# Reshaping a nanobody against a STAS/SEC14 domain protein

The target, a STAS/SEC14 domain-containing protein from a Betaproteobacteria bacterium: MRYKFTMIHDCLRAELVGRESVDETQEFIRAVAAQAQKTRCPRILVWVRRSRPIFKVEQYRISEYFKQLAANREVRVALLADSEEVRAAHEYIEVLARQQGANVRAFREEPPALEWLKAPVLQSQEKR

The starting nanobody: EVQLVESGGGLVQAGGSLRLSCVASGITVENEPLAWYRQPPGNERDWVATIVLDHIFYADSVKGRFTVSRDNAKNTLYLQMNSLEPEDTATYYCWDNDRDIWGQGTLVTVSS

Here is the predicted structure of the unmutated complex.
């Protein structure tokens, strides 16, 4: 597993490559949280490449991260994948996030993800 | 020991239907994220569908034609395949996502 961070279009882009395990997922999430805090960027784009799908998301304590995100409604996380099966795992994460009030969404392509990340929070109601 | 055993494959005409079974032992299908994959002749395995608890996800190529279900009493995962096309010809595998365990596969051949 490797990951890197870049700033693009006022978003923190976190690229994850070769993630295979729950432990690697937890390491990556902690790294993203630390980098977002360091940069003070509330717009996070996660791009998962060449990685194993993980559907049993409770194994990496996803609800703890959703509670943190729900406490700060300005923070948004967009999830991209390079395969259908990983995108399906992201869609499952989006369902769980919605249930807990966390701003996490799955996308097929980067341009709509960036558009959503940069949309004003108070004006998100206009996009219904 | 965990085992997945697929059955129900065979020869079917285009437009036909077939139901595959995956009998599990050593795990409980109700609680495990399980998936169907298929390997067309001479190609790599392709993802077909995944079930996790009460959520089911499908590849775009099979949406509306294939349905995943399970029978918890028989510890069995099903794949109902309708409106079959020659492109659905493949060996179908059941996969335990968390354990990275595959069944032996069952061959489906769809003739025109």

The site combined a target loop, running from R52 through P53 and F55 to K56, with a helical surface bearing E84, A88, E91, Y92, V95 and Q99. The nanobody met the loop with CDR1 and CDR3, while CDR2 spanned both regions and the framework lay near target E84 and R108.

All structures and binding outcomes here were computed, not measured. Residues are numbered sequentially along each chain, without an antibody numbering scheme. Substitutions are always in the binder, and each design was built on the running best and compared with it.

## 1. T50S

Binder T50, in CDR2, rested against target F55. Changing it to serine sharply reduced predicted binding, and the complex could not be modelled with confidence. Serine keeps threonine's hydroxyl but lacks its methyl group, so nonpolar contact with the ring probably mattered.

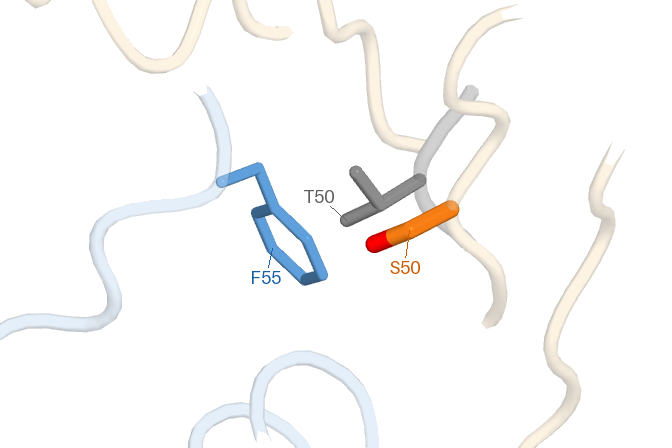
T50S beside target F55, with the old side chain in gray, the new one in orange and target residues in blue. The close-ups each come from a single predicted structure, whose polar contacts are dashed; only those that persist from model to model count as bonds in the text.

## 2. T50V/V52I

Both CDR2 residues touched target F55, and V52 also met target Y92. Predicted binding was greatly improved, making this the running best.

The new side chains kept those partners. In CDR3, N97 gained contact with target F55, and D98 traded packing against target K56 for a hydrogen bond to target Q59. Valine replaces a hydroxyl with a methyl and isoleucine adds a carbon, so the pair plausibly gave the aromatic rings a snugger, greasier surface. Neither was tested alone.

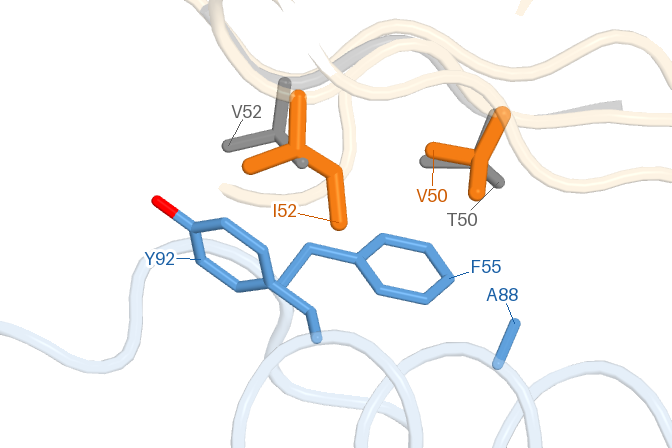
T50V and V52I with target F55, A88 and Y92.

## 3. P33K/F57Y

P33 in CDR1 lay against target F55 and K56, while F57 in CDR2 covered target A88, E91 and Y92. The pair reduced predicted binding severely and left no reliable pose. Lysine may have been repelled by target K56, or tyrosine's hydroxyl may have lacked room.

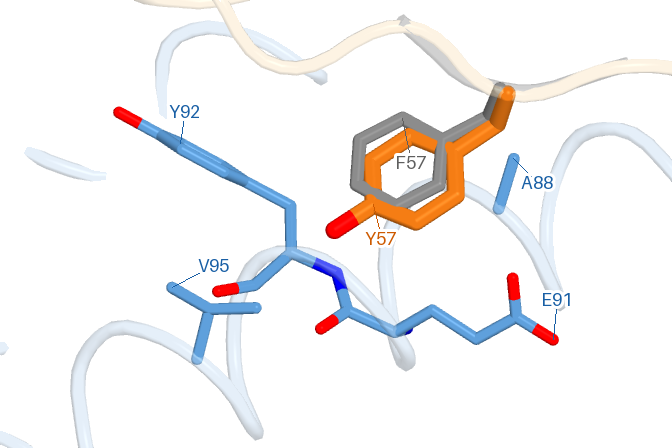
F57Y, overlaid on the earlier pose, with target A88, E91, Y92 and V95.

## 4. I52V/H55R

I52 sat against target F55 and Y92, and its CDR2 neighbour H55 touched Y92. Predicted binding was much reduced.

Valine retained both partners, and arginine reached target V95 as well as Y92. The contacts alone did not explain the drop, though a smaller residue at 52 or a charge beside nonpolar V95 could have contributed.

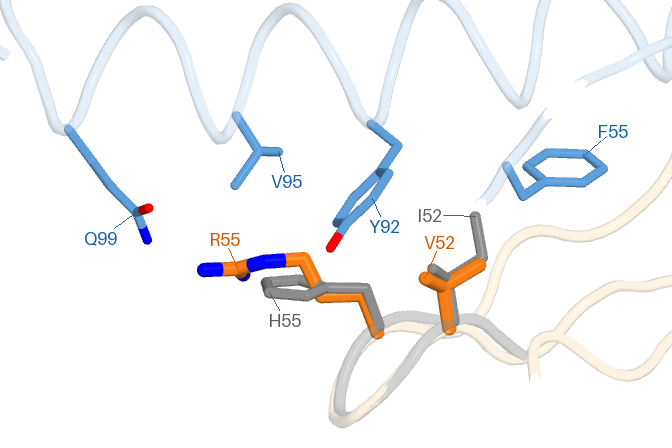
I52V and H55R with target F55, Y92, V95 and Q99.

## 5. P33W

Tryptophan replaced the proline that met target F55 and K56. The result was a large reduction in predicted binding.

The bigger ring also reached target E58 and Y92, and binder D98 formed a salt bridge with K56. However, binder E32 lost its own bridge to K56, and binder W95 and N97 lost interactions with target P53. The extra bulk seemed to disturb the fit around the target loop.

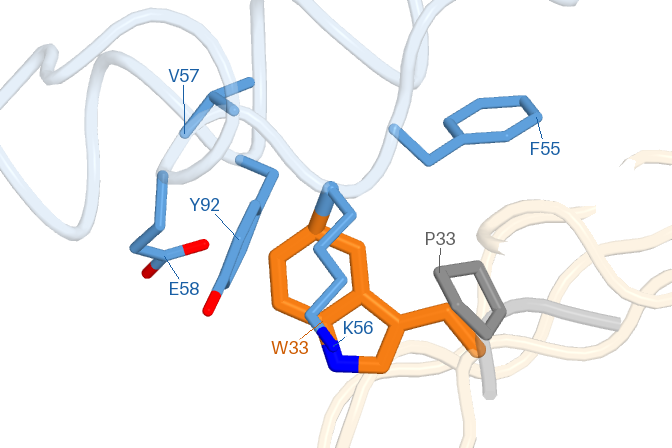
P33W among target F55, K56, E58 and Y92.

## 6. P33R/D98L

P33 contacted target F55 and K56, and D98 in CDR3 hydrogen-bonded to target Q59. Predicted binding was heavily reduced, with no dependable model of the complex. Together these substitutions added a positive charge and removed a negative one near K56, a likely mismatch. Leucine's side chain also cannot hydrogen-bond.

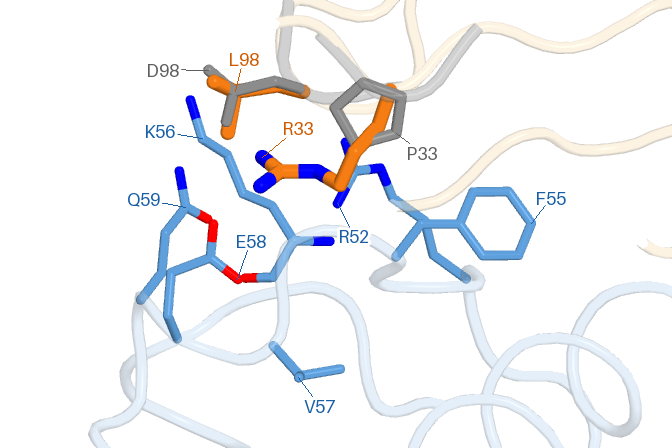
P33R and D98L, overlaid on the earlier pose, with target F55, K56 and Q59.

## 7. I52V/H55F

Binder I52 touched target F55 and Y92, and binder H55 touched Y92. This combination reduced predicted binding.

The new phenylalanine met target Y92 and V95, valine kept its partners, and binder D98 gained packing and a salt bridge with target K56. Those additions did not account for the result. The shorter side chain at 52, shared with design 4, was a possible cause.

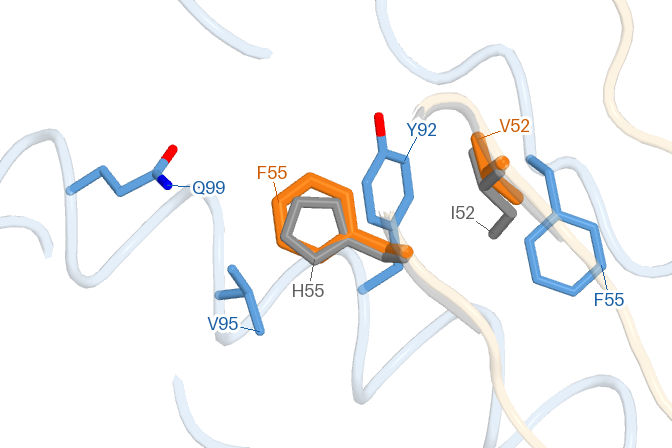
I52V and H55F with target F55, Y92, V95 and Q99.

## 8. I52Y/D98L

I52 bridged target F55 and Y92, while D98 bonded to target Q59. Predicted binding was reduced by a wide margin, and the binder's placement became uncertain. Tyrosine may have been too large for the space by the two rings, although losing the aspartate could also have been responsible.

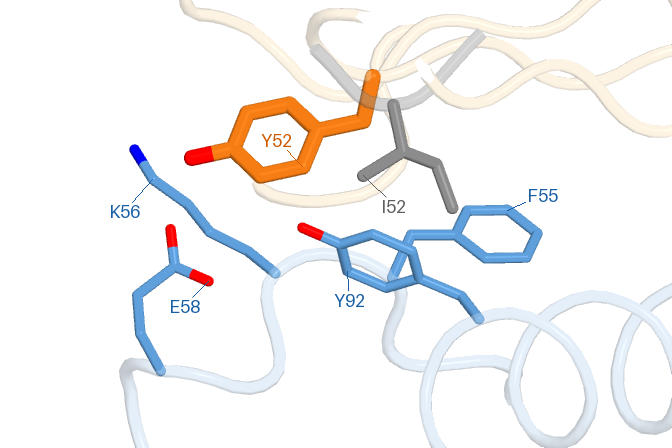
I52Y, overlaid on the earlier pose, with target F55, K56, E58 and Y92.

## 9. I52T/F57L

I52 and F57 both contacted target Y92, with I52 also on target F55 and F57 on target A88 and E91. A steep reduction in predicted binding followed, and no trustworthy pose emerged. Both replacements were smaller, and threonine was more polar, so the hydrophobic cover over Y92 probably thinned.

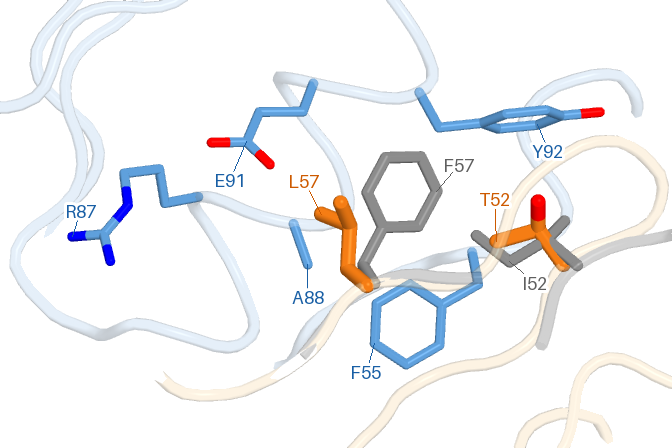
I52T and F57L, overlaid on the earlier pose, with target F55, A88, E91 and Y92.

## 10. I52L/H55W

These substitutions altered two binder residues beside target Y92, of which I52 also touched target F55. Predicted binding was strongly reduced.

Leucine kept both contacts, tryptophan extended to target V95, and binder D98 paired with target K56. Yet CDR1 loosened: E32 lost its salt bridge to K56, and P33 came away from target F55. Leucine's different branching or tryptophan's bulk may have shifted the binder.

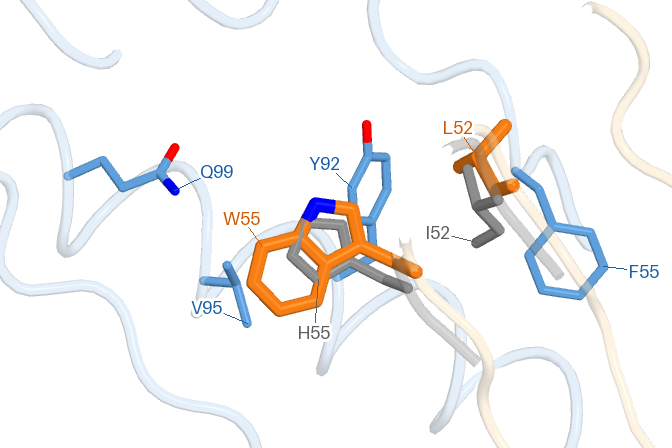
I52L and H55W with target F55, Y92, V95 and Q99.

## 11. P33R

Here arginine alone replaced the proline against target F55 and K56. Predicted binding was greatly reduced, without a credible pose. This substitution was therefore damaging even without the D98L of design 6. As with tryptophan, size was a likely problem, perhaps compounded by positive charge near K56.

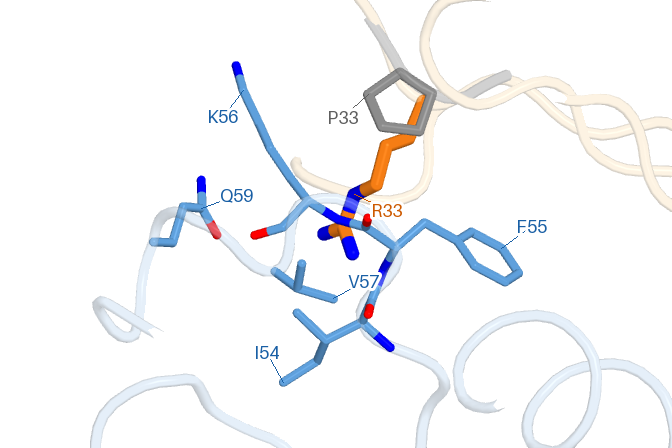
P33R, overlaid on the earlier pose, with target I54, F55, K56 and Q59.

## 12. L53I/H55Q

L53 in CDR2 only grazed target Y92, whereas H55 leaned on it. Predicted binding was essentially unchanged, and the running best stayed in place.

Isoleucine remained peripheral and glutamine kept the Y92 contact. Glutamine resembles histidine in reach and polarity, suggesting that binder position 55 did not strictly need a ring.

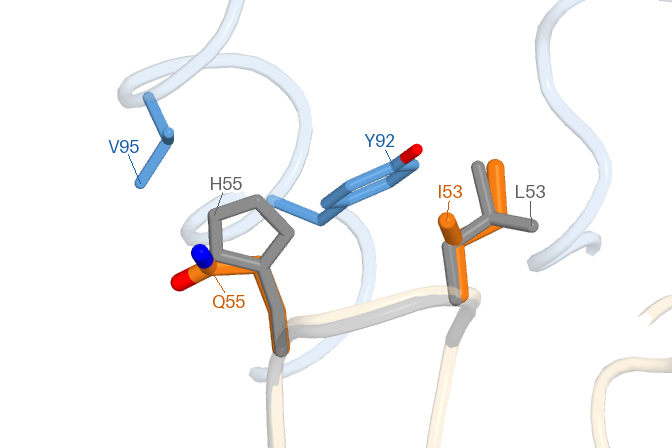
L53I and H55Q with target Y92 and V95.

## 13. P33T/F57M

P33 sat on target F55 and K56, and F57 on target A88, E91 and Y92. With both replaced, predicted binding was markedly reduced and the docking was unresolved. Proline is rigid and phenylalanine is flat, so more flexible replacements may have weakened either contact.

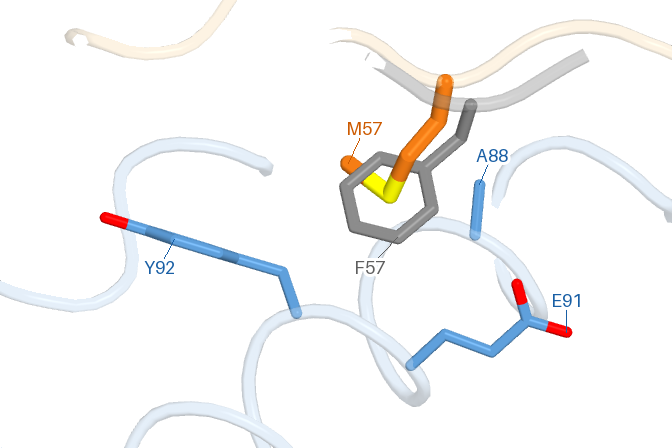
F57M with target A88, E91 and Y92.

## 14. L53E

Binder L53, which just brushed target Y92, became glutamate. Predicted binding was improved, and this became the running best.

Glutamate made only the same marginal contact, so the contacts did not explain the gain. A charged side chain may simply have suited the edge of the interface better than leucine.

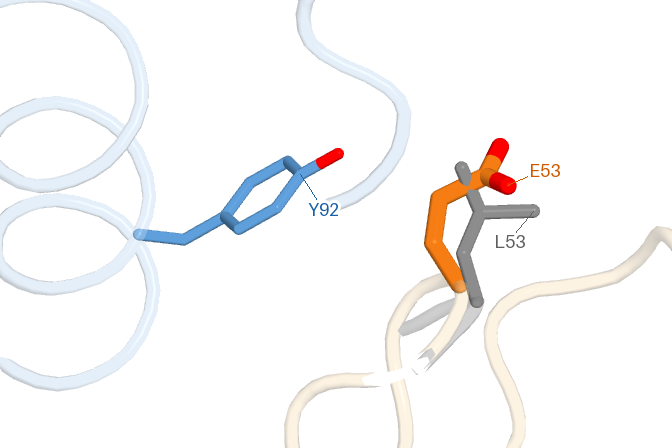
L53E near target Y92.

## 15. E53D/A59M

Both CDR2 residues were peripheral, E53 skimming target Y92 and A59 skimming target E84. Predicted binding was sharply reduced, and no convincing complex was obtained. Such light contacts offered little explanation. Methionine might have crowded the helix at E84, but the shorter acid at 53 could not be ruled out.

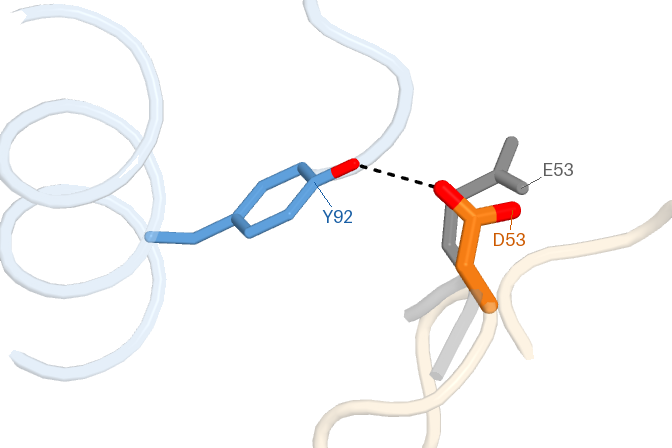
E53D near target Y92.

## 16. F57I/D98E

F57 covered target A88, E91 and Y92, and D98 hydrogen-bonded to target Q59. The two substitutions produced a large reduction in predicted binding.

Glutamate kept the Q59 bond and added a salt bridge to target K56, while isoleucine held A88 and E91 but no longer reached Y92. That missing contact was the likelier cause, though it was not isolated.

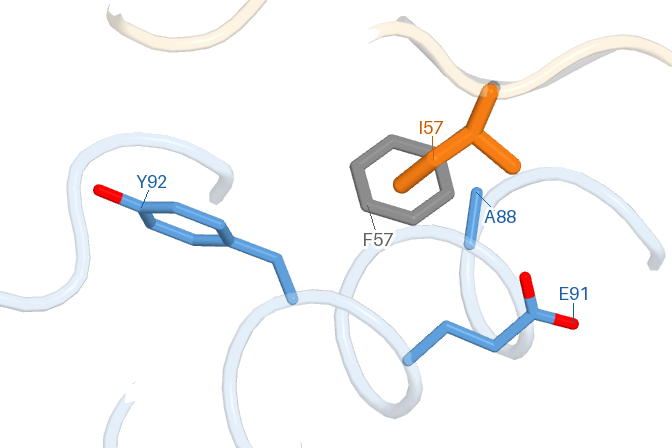
F57I with target A88, E91 and Y92.

## 17. H55Y/W95V

Binder H55 touched target Y92, and W95 in CDR3 lay against target P53. Predicted binding was improved, and both substitutions entered the running best.

Tyrosine met target Y92 and V95 and hydrogen-bonded to target Q99, while the binder's new valine had no consistent target contact. CDR3 also rearranged. N97 lost hydrogen bonds to the backbone of target P53 and F55, D98 gained them to the backbone of target F55 and K56, and binder R99 came close to the like-charged K56.

Arginine, phenylalanine and tryptophan at 55 had all reached target V95 without bonding to Q99. Tyrosine's hydroxyl was thus an appealing explanation, but those designs also changed I52, and here W95V may have contributed.

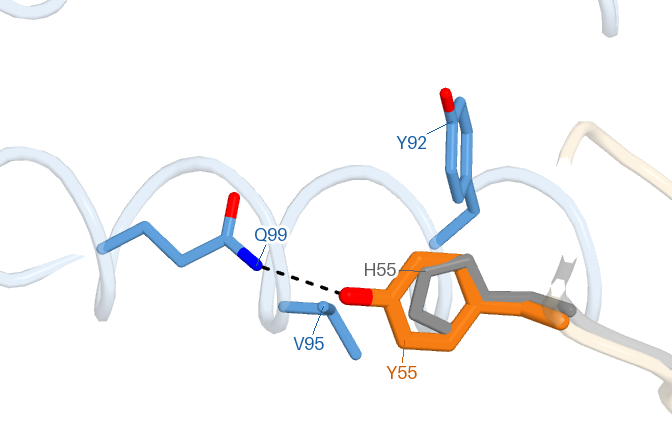
H55Y with target Y92, V95 and Q99.

## 18. P33A/V50T

P33 and V50 both touched target F55, and P33 also met target K56. Predicted binding was reduced, so the running best was retained.

Both replacements still contacted F55, but alanine lost K56. Binder I52 picked up contact with K56, and binder R99 moved away from it. A smaller residue at 33 and a hydroxyl at 50 could each have weakened the nonpolar fit.

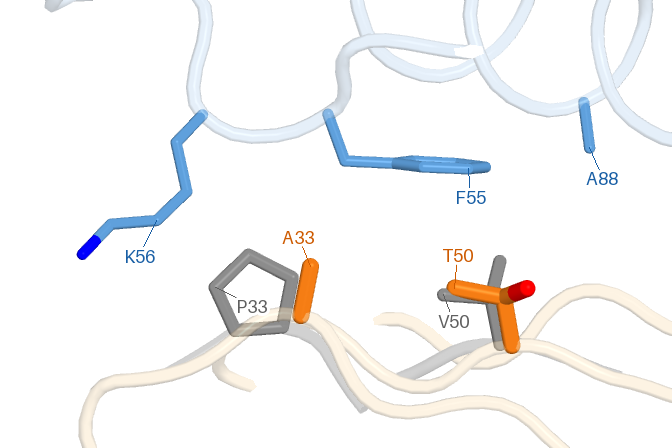
P33A and V50T with target F55, K56 and A88.

## What this target wants

Design 17 was the best overall, carrying T50V, V52I, L53E, H55Y and W95V. Its predicted binding was greatly improved over the start, and its interface was modelled with confidence.

The final sequence: EVQLVESGGGLVQAGGSLRLSCVASGITVENEPLAWYRQPPGNERDWVAVIIEDYIFYADSVKGRFTVSRDNAKNTLYLQMNSLEPEDTATYYCVDNDRDIWGQGTLVTVSS

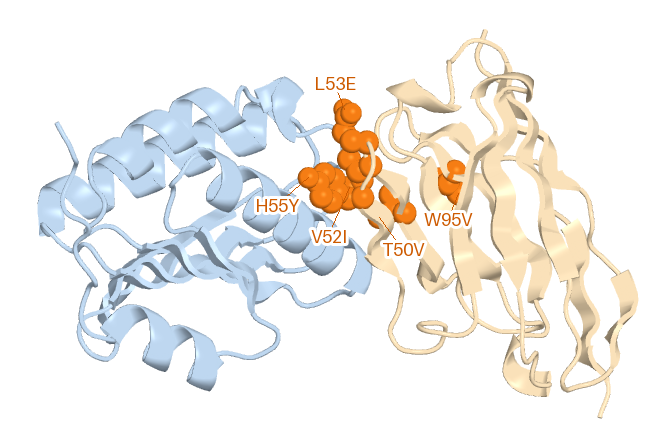
The final complex, with the target in pale blue, the binder in pale orange and side chains that differ from the start as orange spheres.

The predictions favor a closely fitted hydrophobic surface over target F55 and Y92. On the binder, that means compact proline at 33, the branched pair V50 and I52, and phenylalanine at 57 across target A88, E91 and Y92. Every design that moved away from these residues reduced predicted binding, although most changed two positions at once.

At the rim, the predictions favor glutamate at binder 53 and, in combination with W95V, tyrosine at binder 55 reaching target Q99. Binder E32 and D98 supply acidic side chains near target K56, and N97 lies along the loop. Framework W47 covers target E84, E85 and A88, while D60 pairs with target R87 and R108, but neither binder residue was varied.

The clearest things to avoid are bulky or long basic residues at binder 33 and serine at 50. Changes at 52 and 57 also look risky. Extra contacts were a poor guide on their own, since several designs gained them while predicted binding fell.